# Designing a nanobody against an Lrp/AsnC family regulator

Target, an alphaproteobacterial Lrp/AsnC family transcriptional regulator (possibly one domain): MIKGIIEGYSLRLTPSYSENQVQAHLLVTLGPKYTASVQSLLRRIPEVRTIYSVSGNFDMIVMVEACSIKRLDAVIDEVGALDGVERTLSSLFLSTRLNR

Starting nanobody: QVQLQESGGGLVQAGGSLRLSCAASGITISGNYIAWYRQTPGKQRERIAIILRLGRISYVDSVKGRFTISRDDAKNTMYLQMNSLIPEDTAVYYCNLKERSGPYSENFWGRGTQVTVSS

Predicted starting complex, target first:
Amino acid sequence: MIKGIIEGYSLRLTPSYSENQVQAHLLVTLGPKYTASVQSLLRRIPEVRTIYSVSGNFDMIVMVEACSIKRLDAVIDEVGALDGVERTLSSLFLSTRLNR
Amino acid sequence: QVQLQESGGGLVQAGGSLRLSCAASGITISGNYIAWYRQTPGKQRERIAIILRLGRISYVDSVKGRFTISRDDAKNTMYLQMNSLIPEDTAVYYCNLKERSGPYSENFWGRGTQVTVSS
Repeated sequence: MIKGIIEGYSLRLTPSYSENQVQAHLLVTLGPKYTASVQSLLRRIPEVRTIYSVSGNFDMIVMVEACSIKRLDAVIDEVGALDGVERTLSSLFLSTRLNR
Repeated sequence: QVQLQESGGGLVQAGGSLRLSCAASGITISGNYIAWYRQTPGKQRERIAIILRLGRISYVDSVKGRFTISRDDAKNTMYLQMNSLIPEDTAVYYCNLKERSGPYSENFWGRGTQVTVSS
């Protein structure tokens, strides 16, 4: 897998390519016994970059990265429509305030 | 209060047809994902048909060519036309609506309607 789209999907990366990426976290609640199937379906979505299994009120955090807000919105819809996904809560990243 | 109410189930002979309806109140089906599920005793609920937000339709292989999902946004109602029914189609059928509201998405379910296909 090529991160930053060096050989995959873009003929030419503009100077602002990295700055045009939008990111979100999705908190995901799953139906009983759906963890493996949902993980498999999520891996097929290119914009899904990272999946965390978590404890608490949600079952997963799904990190999503897309080329535009419109595409990000479509990916959030796609994740919410997966069989076995009961609820999602998305948070769009606005800016990085600290990066160590 | 969101309610989904299925109707149109019942007993039918193999080879027959049924049309299931699901009326929504308290929520608009337009702009949302709608689906039909079925469940046989002792098994997990299976999604058999879905209409995605932009109108793309998908079916599981076991019902392709026999079942048709549709919706009527003006009546706020979704449908499942079931043709060429076989005994293996016997199940409780549920309508399902996945609403997206800002950052949240949530499922709503009907109470289910029994479909029984006799040989």

The target site spans a helix carrying Asp73, Ile76, Asp77, Gly80 and Ala81, a loop with Leu82, Asp83 and Val85, and a strand from Glu86 to Ser90. Target Pro32 to Tyr34 lie alongside. Numbering is sequential along each chain and follows no antibody scheme. All mutations are in the binder, whose variable loops are called CDRs.

Structures and binding effects alike are computed, not measured.

## Threonine in place of Arg53, proline in place of Lys98

Q: Arg53 (CDR2) forms a salt bridge with target Asp77. Lys98 (CDR3) touches target Ala81 and hydrogen-bonds to the Val85 backbone. Are these mutations harmful or helpful to the complex?

A: Harmful, by prediction, so the starting design stays. No reliable binding arrangement emerges, and neither mutation can be singled out.

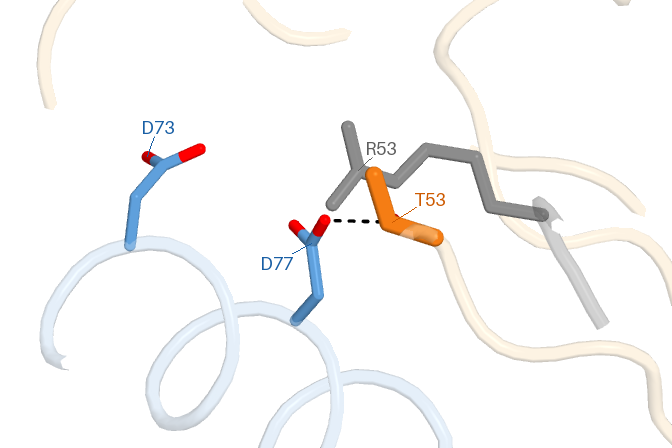
Threonine in place of Arg53 near target Asp73 and Asp77, with the old side chain gray, the new orange and the target blue. Each close-up shows one of several predicted models, with close polar atoms joined by dashes; some don't hold up in repeat predictions, and the text doesn't count them.

## Tryptophan in place of Tyr33

Q: Tyr33 (CDR1) rests against target Asp77 and Ala81 and hydrogen-bonds to the Asp77 backbone. Does the tryptophan candidate retain less affinity than the starting design?

A: No, it is predicted to hold more, and becomes the best design so far. Trp33 keeps the packing without the hydrogen bond, while binder Lys98 gains contact with target Gly80. The larger ring probably covers the helix better.

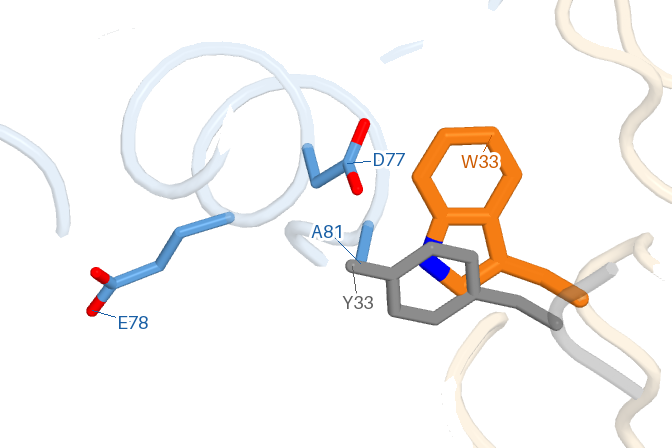
Tryptophan in place of Tyr33, with target Asp77, Glu78 and Ala81.

## Tyrosine in place of Trp33, arginine in place of Lys98, aspartate in place of Asn107

Q: Trp33 covers target Asp77 and Ala81. Lys98 bonds to the target backbone at Gly80 and Val85, and Asn107 (CDR3) at Val85 and Glu86. Suppose all three were mutated. Would the binder become poorer?

A: Yes, far poorer in prediction, with no dependable complex. Aspartate may repel target Glu86, but its share is unknown.

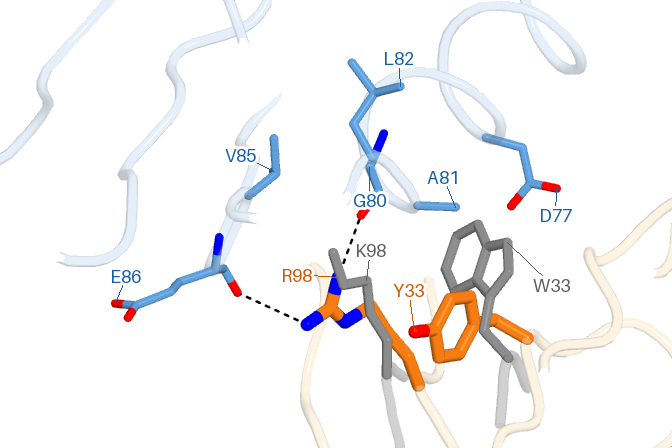
Arginine in place of Lys98 and tyrosine in place of Trp33, with target Asp77, Gly80, Ala81 and Val85.

## Phenylalanine in place of Trp33

Q: Trp33 lies on target Asp77 and Ala81. True or false: phenylalanine would cost some binding.

A: True, predicted binding is lost, and the binder's placement becomes uncertain. An aromatic ring alone seems insufficient to match tryptophan.

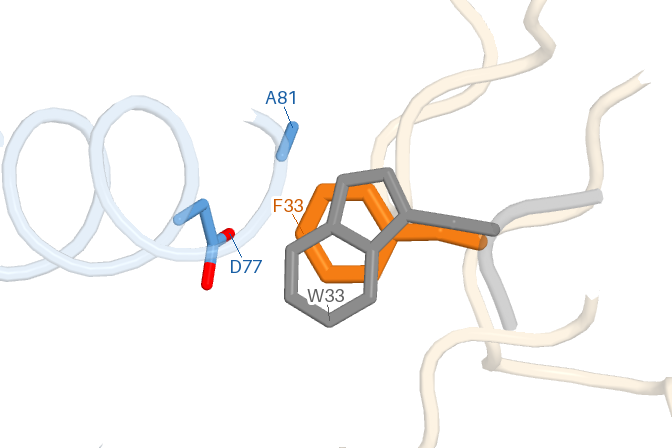
Phenylalanine in place of Trp33, with target Asp77 and Ala81.

## Arginine in place of Asn107

Q: Asn107 bonds to the backbone of target Val85 and Glu86. With arginine there, would you call the binder stronger or weaker?

A: Weaker, as modelled. Arg107 keeps the backbone pairing with target Glu86 and bonds to the Leu82 and Val85 backbone. It forms no salt bridge, so its charge may go uncompensated.

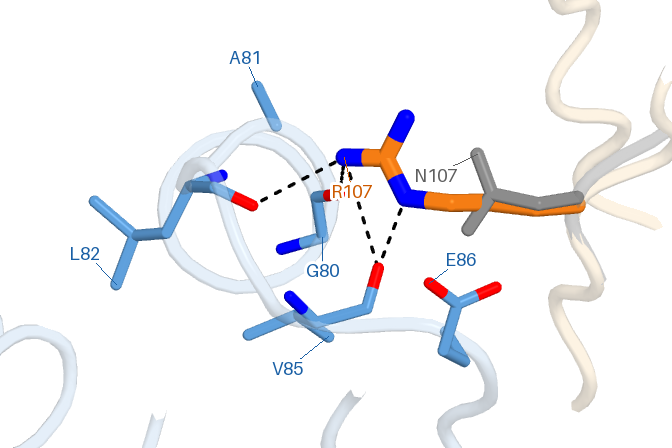
Arginine in place of Asn107, with target Leu82, Val85 and Glu86.

## Lysine in place of Glu106

Q: Glu106 (CDR3) leans on target Arg87. Is reversing its charge harmful or helpful?

A: Neither; the prediction is roughly neutral, and Glu106 stays. Lysine makes the same contact, suggesting that charge matters little here.

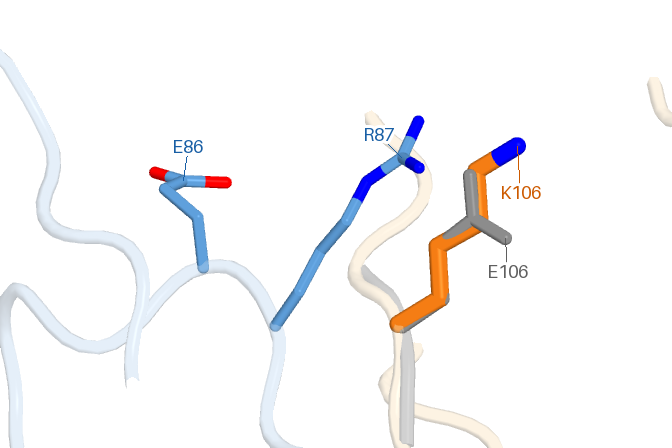
Lysine in place of Glu106, with target Glu86 and Arg87.

## Phenylalanine in place of both Trp33 and Arg100

Q: Trp33 covers the target helix, where Arg100 (CDR3) forms salt bridges with target Asp73 and Asp77 and touches Ile76. Does this candidate retain less affinity than the best design so far?

A: Yes, far less is predicted, and no clear arrangement emerges. The setback exceeds that of Phe33 alone, plausibly because Phe100 cannot form salt bridges.

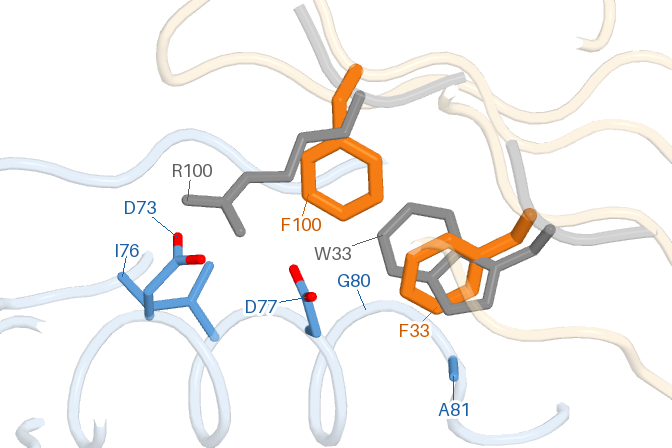
Phenylalanine in place of Arg100 and Trp33, with target Asp73, Ile76, Asp77 and Ala81.

## Asparagine in place of Trp33, histidine in place of Arg100, serine in place of Pro103

Q: Trp33 and Arg100 meet the target helix, while Pro103 (CDR3) touches target Leu89 and pairs backbones with Ser90. Suppose all three were mutated. Would the binder become poorer?

A: Yes, poorer binding is expected. The complex is too uncertain for contacts to explain why.

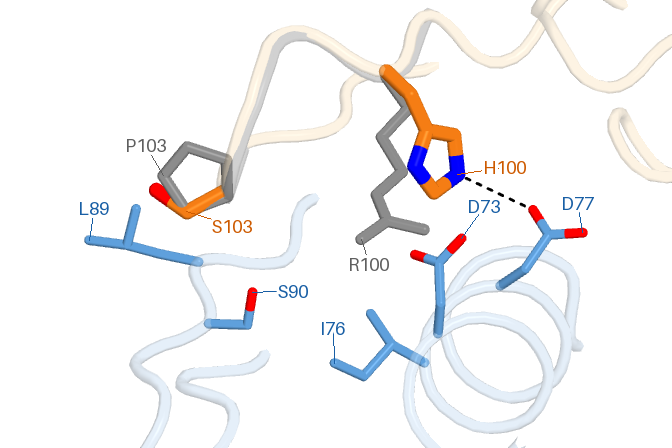
Serine in place of Pro103 and histidine in place of Arg100, with target Asp73, Asp77, Leu89 and Ser90.

## Lysine in place of Trp33, methionine in place of Arg53

Q: Trp33 and Arg53 both contact target Asp77. True or false: these mutations would cost some binding.

A: True, computed binding falls, with no trustworthy placement. A positive charge at position 33 apparently cannot make up for losing both the ring and the arginine.

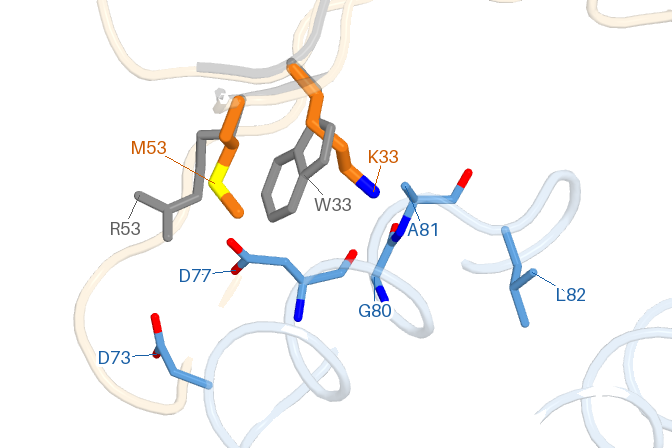
Lysine in place of Trp33 and methionine in place of Arg53, overlaid on the earlier design's pose, with target Asp73, Asp77 and Ala81.

## Leucine in place of both Ser105 and Asn107

Q: In CDR3, Ser105 hydrogen-bonds to target Thr88, and Asn107 to target Val85 and Glu86. With two leucines, would you call the binder stronger or weaker?

A: Much stronger in prediction, making this the best design so far. Both backbone pairings survive. Leu105 nestles against target Gly80, Arg87 and Thr88, Leu107 rests on target Glu86, and binder Lys98 gains a bond to the target's Leu82 backbone. Nonpolar packing seems worth more than the lost side-chain hydrogen bonds, though the credit belongs to the pair.

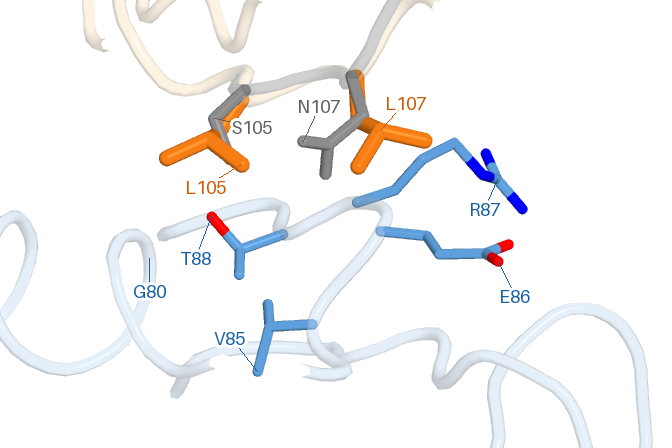
Leucine in place of Ser105 and Asn107, with target Gly80 and Val85 to Thr88.

## Arginine in place of both Lys98 and Leu105

Q: Lys98 bonds to the backbone of target Gly80, Leu82 and Val85, while Leu105 lies between the target's helix and strand. Are two arginines harmful or helpful?

A: Very harmful, as computed, leaving no credible complex. Two bulky positive groups may crowd each other near target Gly80.

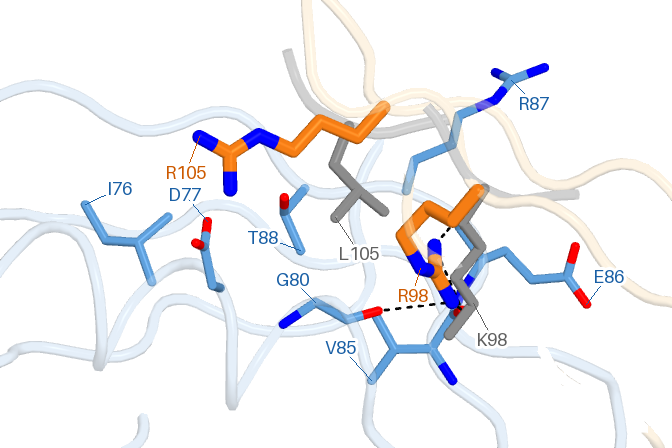
Arginine in place of Lys98 and Leu105, with target Gly80 and Val85 to Thr88.

## Asparagine in place of Tyr104

Q: Tyr104 (CDR3) lies against target Leu89. Does the asparagine candidate retain less affinity than the best design so far?

A: Yes, much less predicted affinity. Asn104 still touches Leu89, but binder Pro103 loses its own Leu89 contact and its backbone pairing with target Ser90. The ring probably braces this stretch of CDR3.

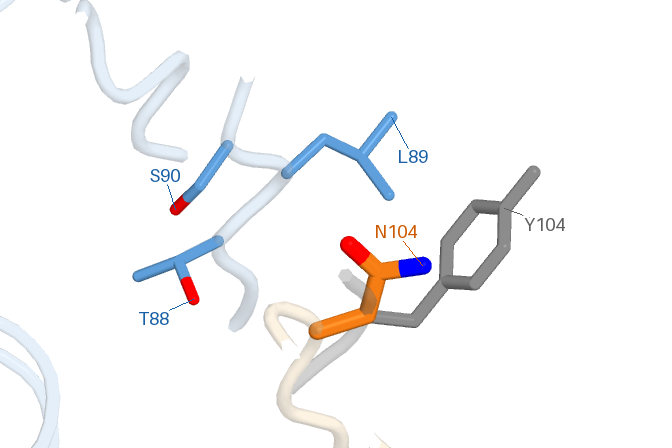
Asparagine in place of Tyr104, with target Thr88, Leu89 and Ser90.

## Leucine in place of Arg53

Q: Arg53 presses against target Asp77 and forms a salt bridge with it. Suppose leucine were present. Would the binder become poorer?

A: Yes, far poorer, as modelled. Leucine keeps the packing but loses the salt bridge, suggesting that the charge is what counts.

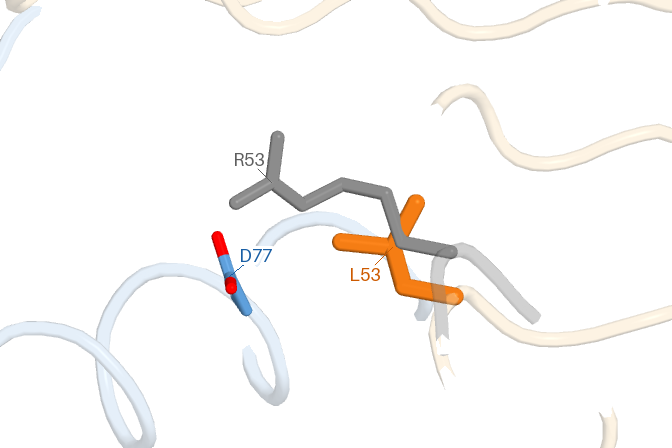
Leucine in place of Arg53, with target Asp77.

## Serine in place of Pro103, tyrosine in place of Leu105, phenylalanine in place of Leu107

Q: The existing residues pair backbones with target Ser90, Thr88 and Glu86, respectively. True or false: these mutations would cost some binding.

A: True, a large loss is predicted. Ser103 keeps its pairing, but Tyr105 and Phe107 lose theirs while still touching the strand. The rings may wedge the backbones apart, though no mutation is tested alone.

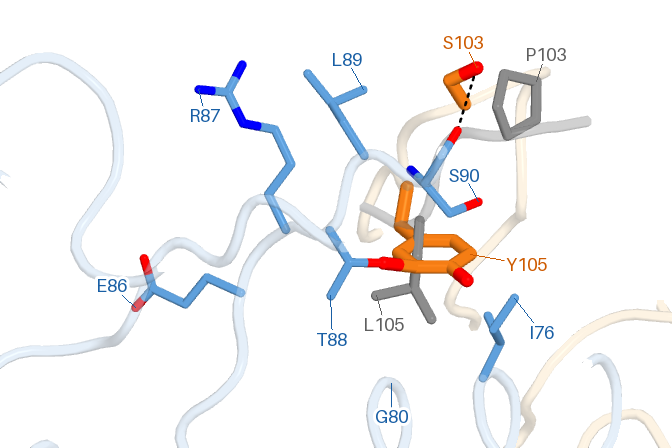
Tyrosine in place of Leu105 and serine in place of Pro103, with target Gly80 and Glu86 to Ser90.

## Leucine in place of Ile29

Q: Ile29 (CDR1) has no lasting contact with the target. With leucine there, would you call the binder stronger or weaker?

A: Neither; predicted binding is comparable, and Ile29 stays. Leucine likewise sits outside the interface, which probably explains the result.

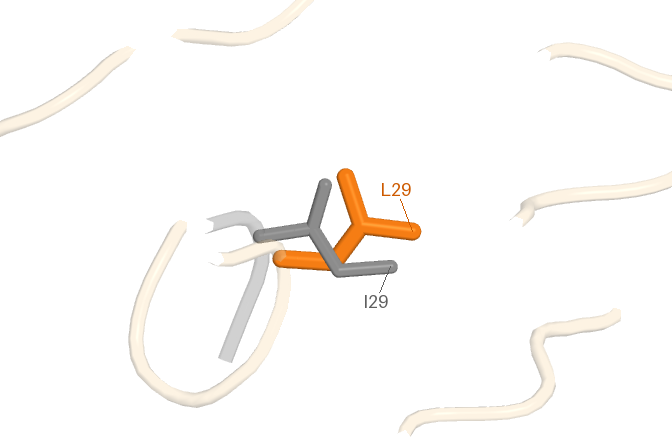
Leucine in place of Ile29, with no target residue close enough to draw.

## Tyrosine in place of Leu52, serine in place of Leu54, arginine in place of Ser101

Q: Leu52 (CDR2) only grazes target Ala81, while Leu54 (CDR2) and Ser101 (CDR3) make no consistent target contact. Are these mutations harmful or helpful?

A: Helpful, by prediction, and all three carry forward. Tyr52 settles onto target Ala81, while Ser54 and Arg101 still lack stable contacts. Fuller coverage of Ala81 is a plausible reason, but the three effects cannot be separated.

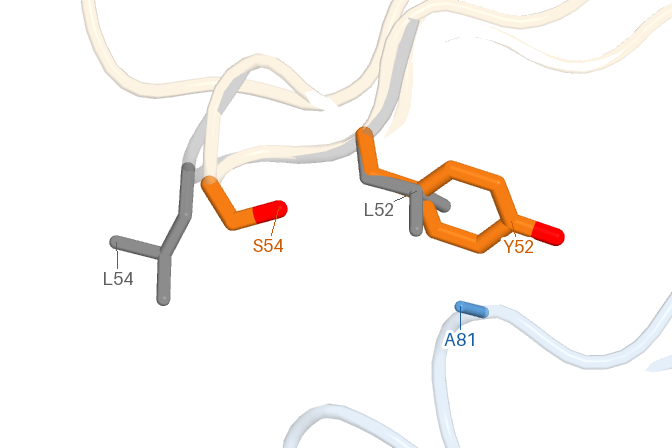
Tyrosine in place of Leu52 and serine in place of Leu54, with target Ala81.

## Lysine in place of Arg100

Q: Arg100 forms salt bridges with target Asp73 and Asp77, bonds to the Asp73 backbone and lies against Ile76 and Asp77. Does the lysine candidate retain less affinity than the best design so far?

A: Yes, less is expected. Lysine keeps the salt bridges but loses the backbone bond and packing, so arginine's broad, flat tip seems to matter beyond its charge.

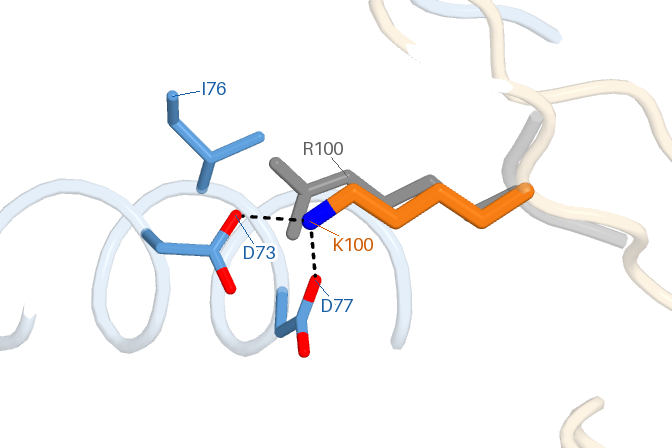
Lysine in place of Arg100, with target Asp73, Ile76 and Asp77.

## Glycine in place of Leu105

Q: Leu105 touches target Gly80 and pairs backbones with Thr88. Suppose glycine were present. Would the binder become poorer?

A: Yes, poorer in prediction. Glycine keeps the pairing but cannot reach Gly80. Lost packing, perhaps with added flexibility, is the likely cost.

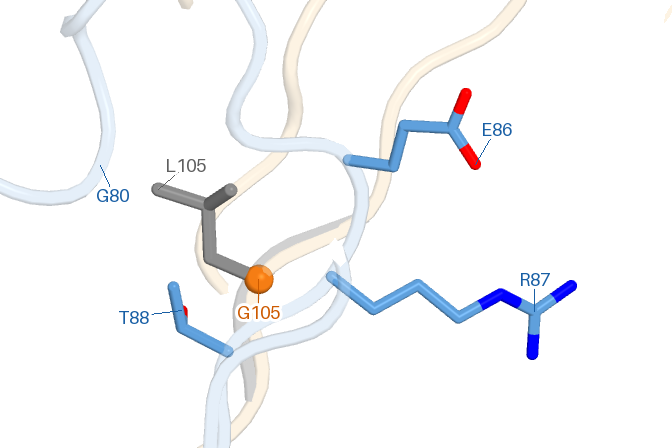
Glycine in place of Leu105, with target Gly80 and Glu86 to Thr88.

## Leucine in place of Lys98

Q: Lys98 hydrogen-bonds to the backbone of target Gly80, Leu82 and Val85. True or false: leucine would cost some binding.

A: True, predicted binding drops sharply. Leucine touches target Ala81 but makes none of those bonds. Lysine's amino group probably satisfies the carbonyl oxygens exposed where the helix ends.

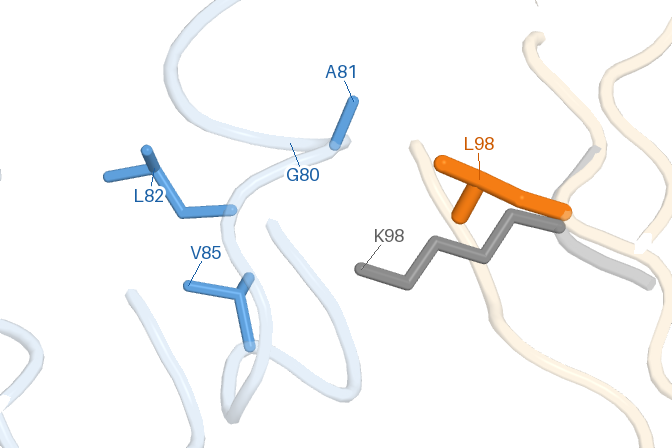
Leucine in place of Lys98, with target Gly80, Ala81, Leu82 and Val85.

## The best design and what this target wants

The best design overall has tryptophan in place of Tyr33, tyrosine in place of Leu52, serine in place of Leu54, arginine in place of Ser101, and leucine in place of both Ser105 and Asn107. Its interface is confidently modelled, and it is predicted to bind far better than the starting nanobody.

Final sequence: QVQLQESGGGLVQAGGSLRLSCAASGITISGNWIAWYRQTPGKQRERIAIIYRSGRISYVDSVKGRFTISRDDAKNTMYLQMNSLIPEDTAVYYCNLKERRGPYLELFWGRGTQVTVSS

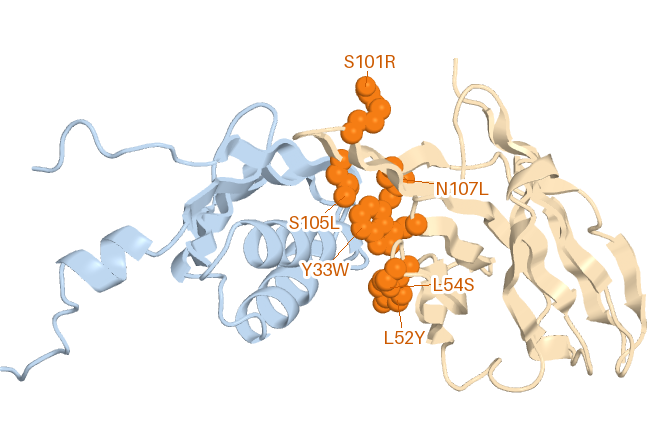
The whole final complex, with the target pale blue, the binder pale orange and side chains that differ from the start as orange spheres.

Along the target's acidic helix, the predictions favor arginines at binder positions 53 and 100 to meet target Asp77 and Asp73, tryptophan at 33 to cover the surface, and lysine at 98 to bond with the backbone at the helix's end. Binder Tyr52 may add useful cover, while framework Tyr37 and Arg47, never varied, contact target Asp83.

Along the target's strand, they favor backbone pairing through binder positions 103, 105 and 107, with tyrosine at 104 and leucines at 105 and 107. Binder positions 29 and 106 tolerate the mutations tried.

The predictions argue against leucine at 53 or 98, lysine at 100, smaller side chains at 33, 104 or 105, and arginine at 107. Aromatic rings at 105 and 107 are also suspect, though tested only in combination.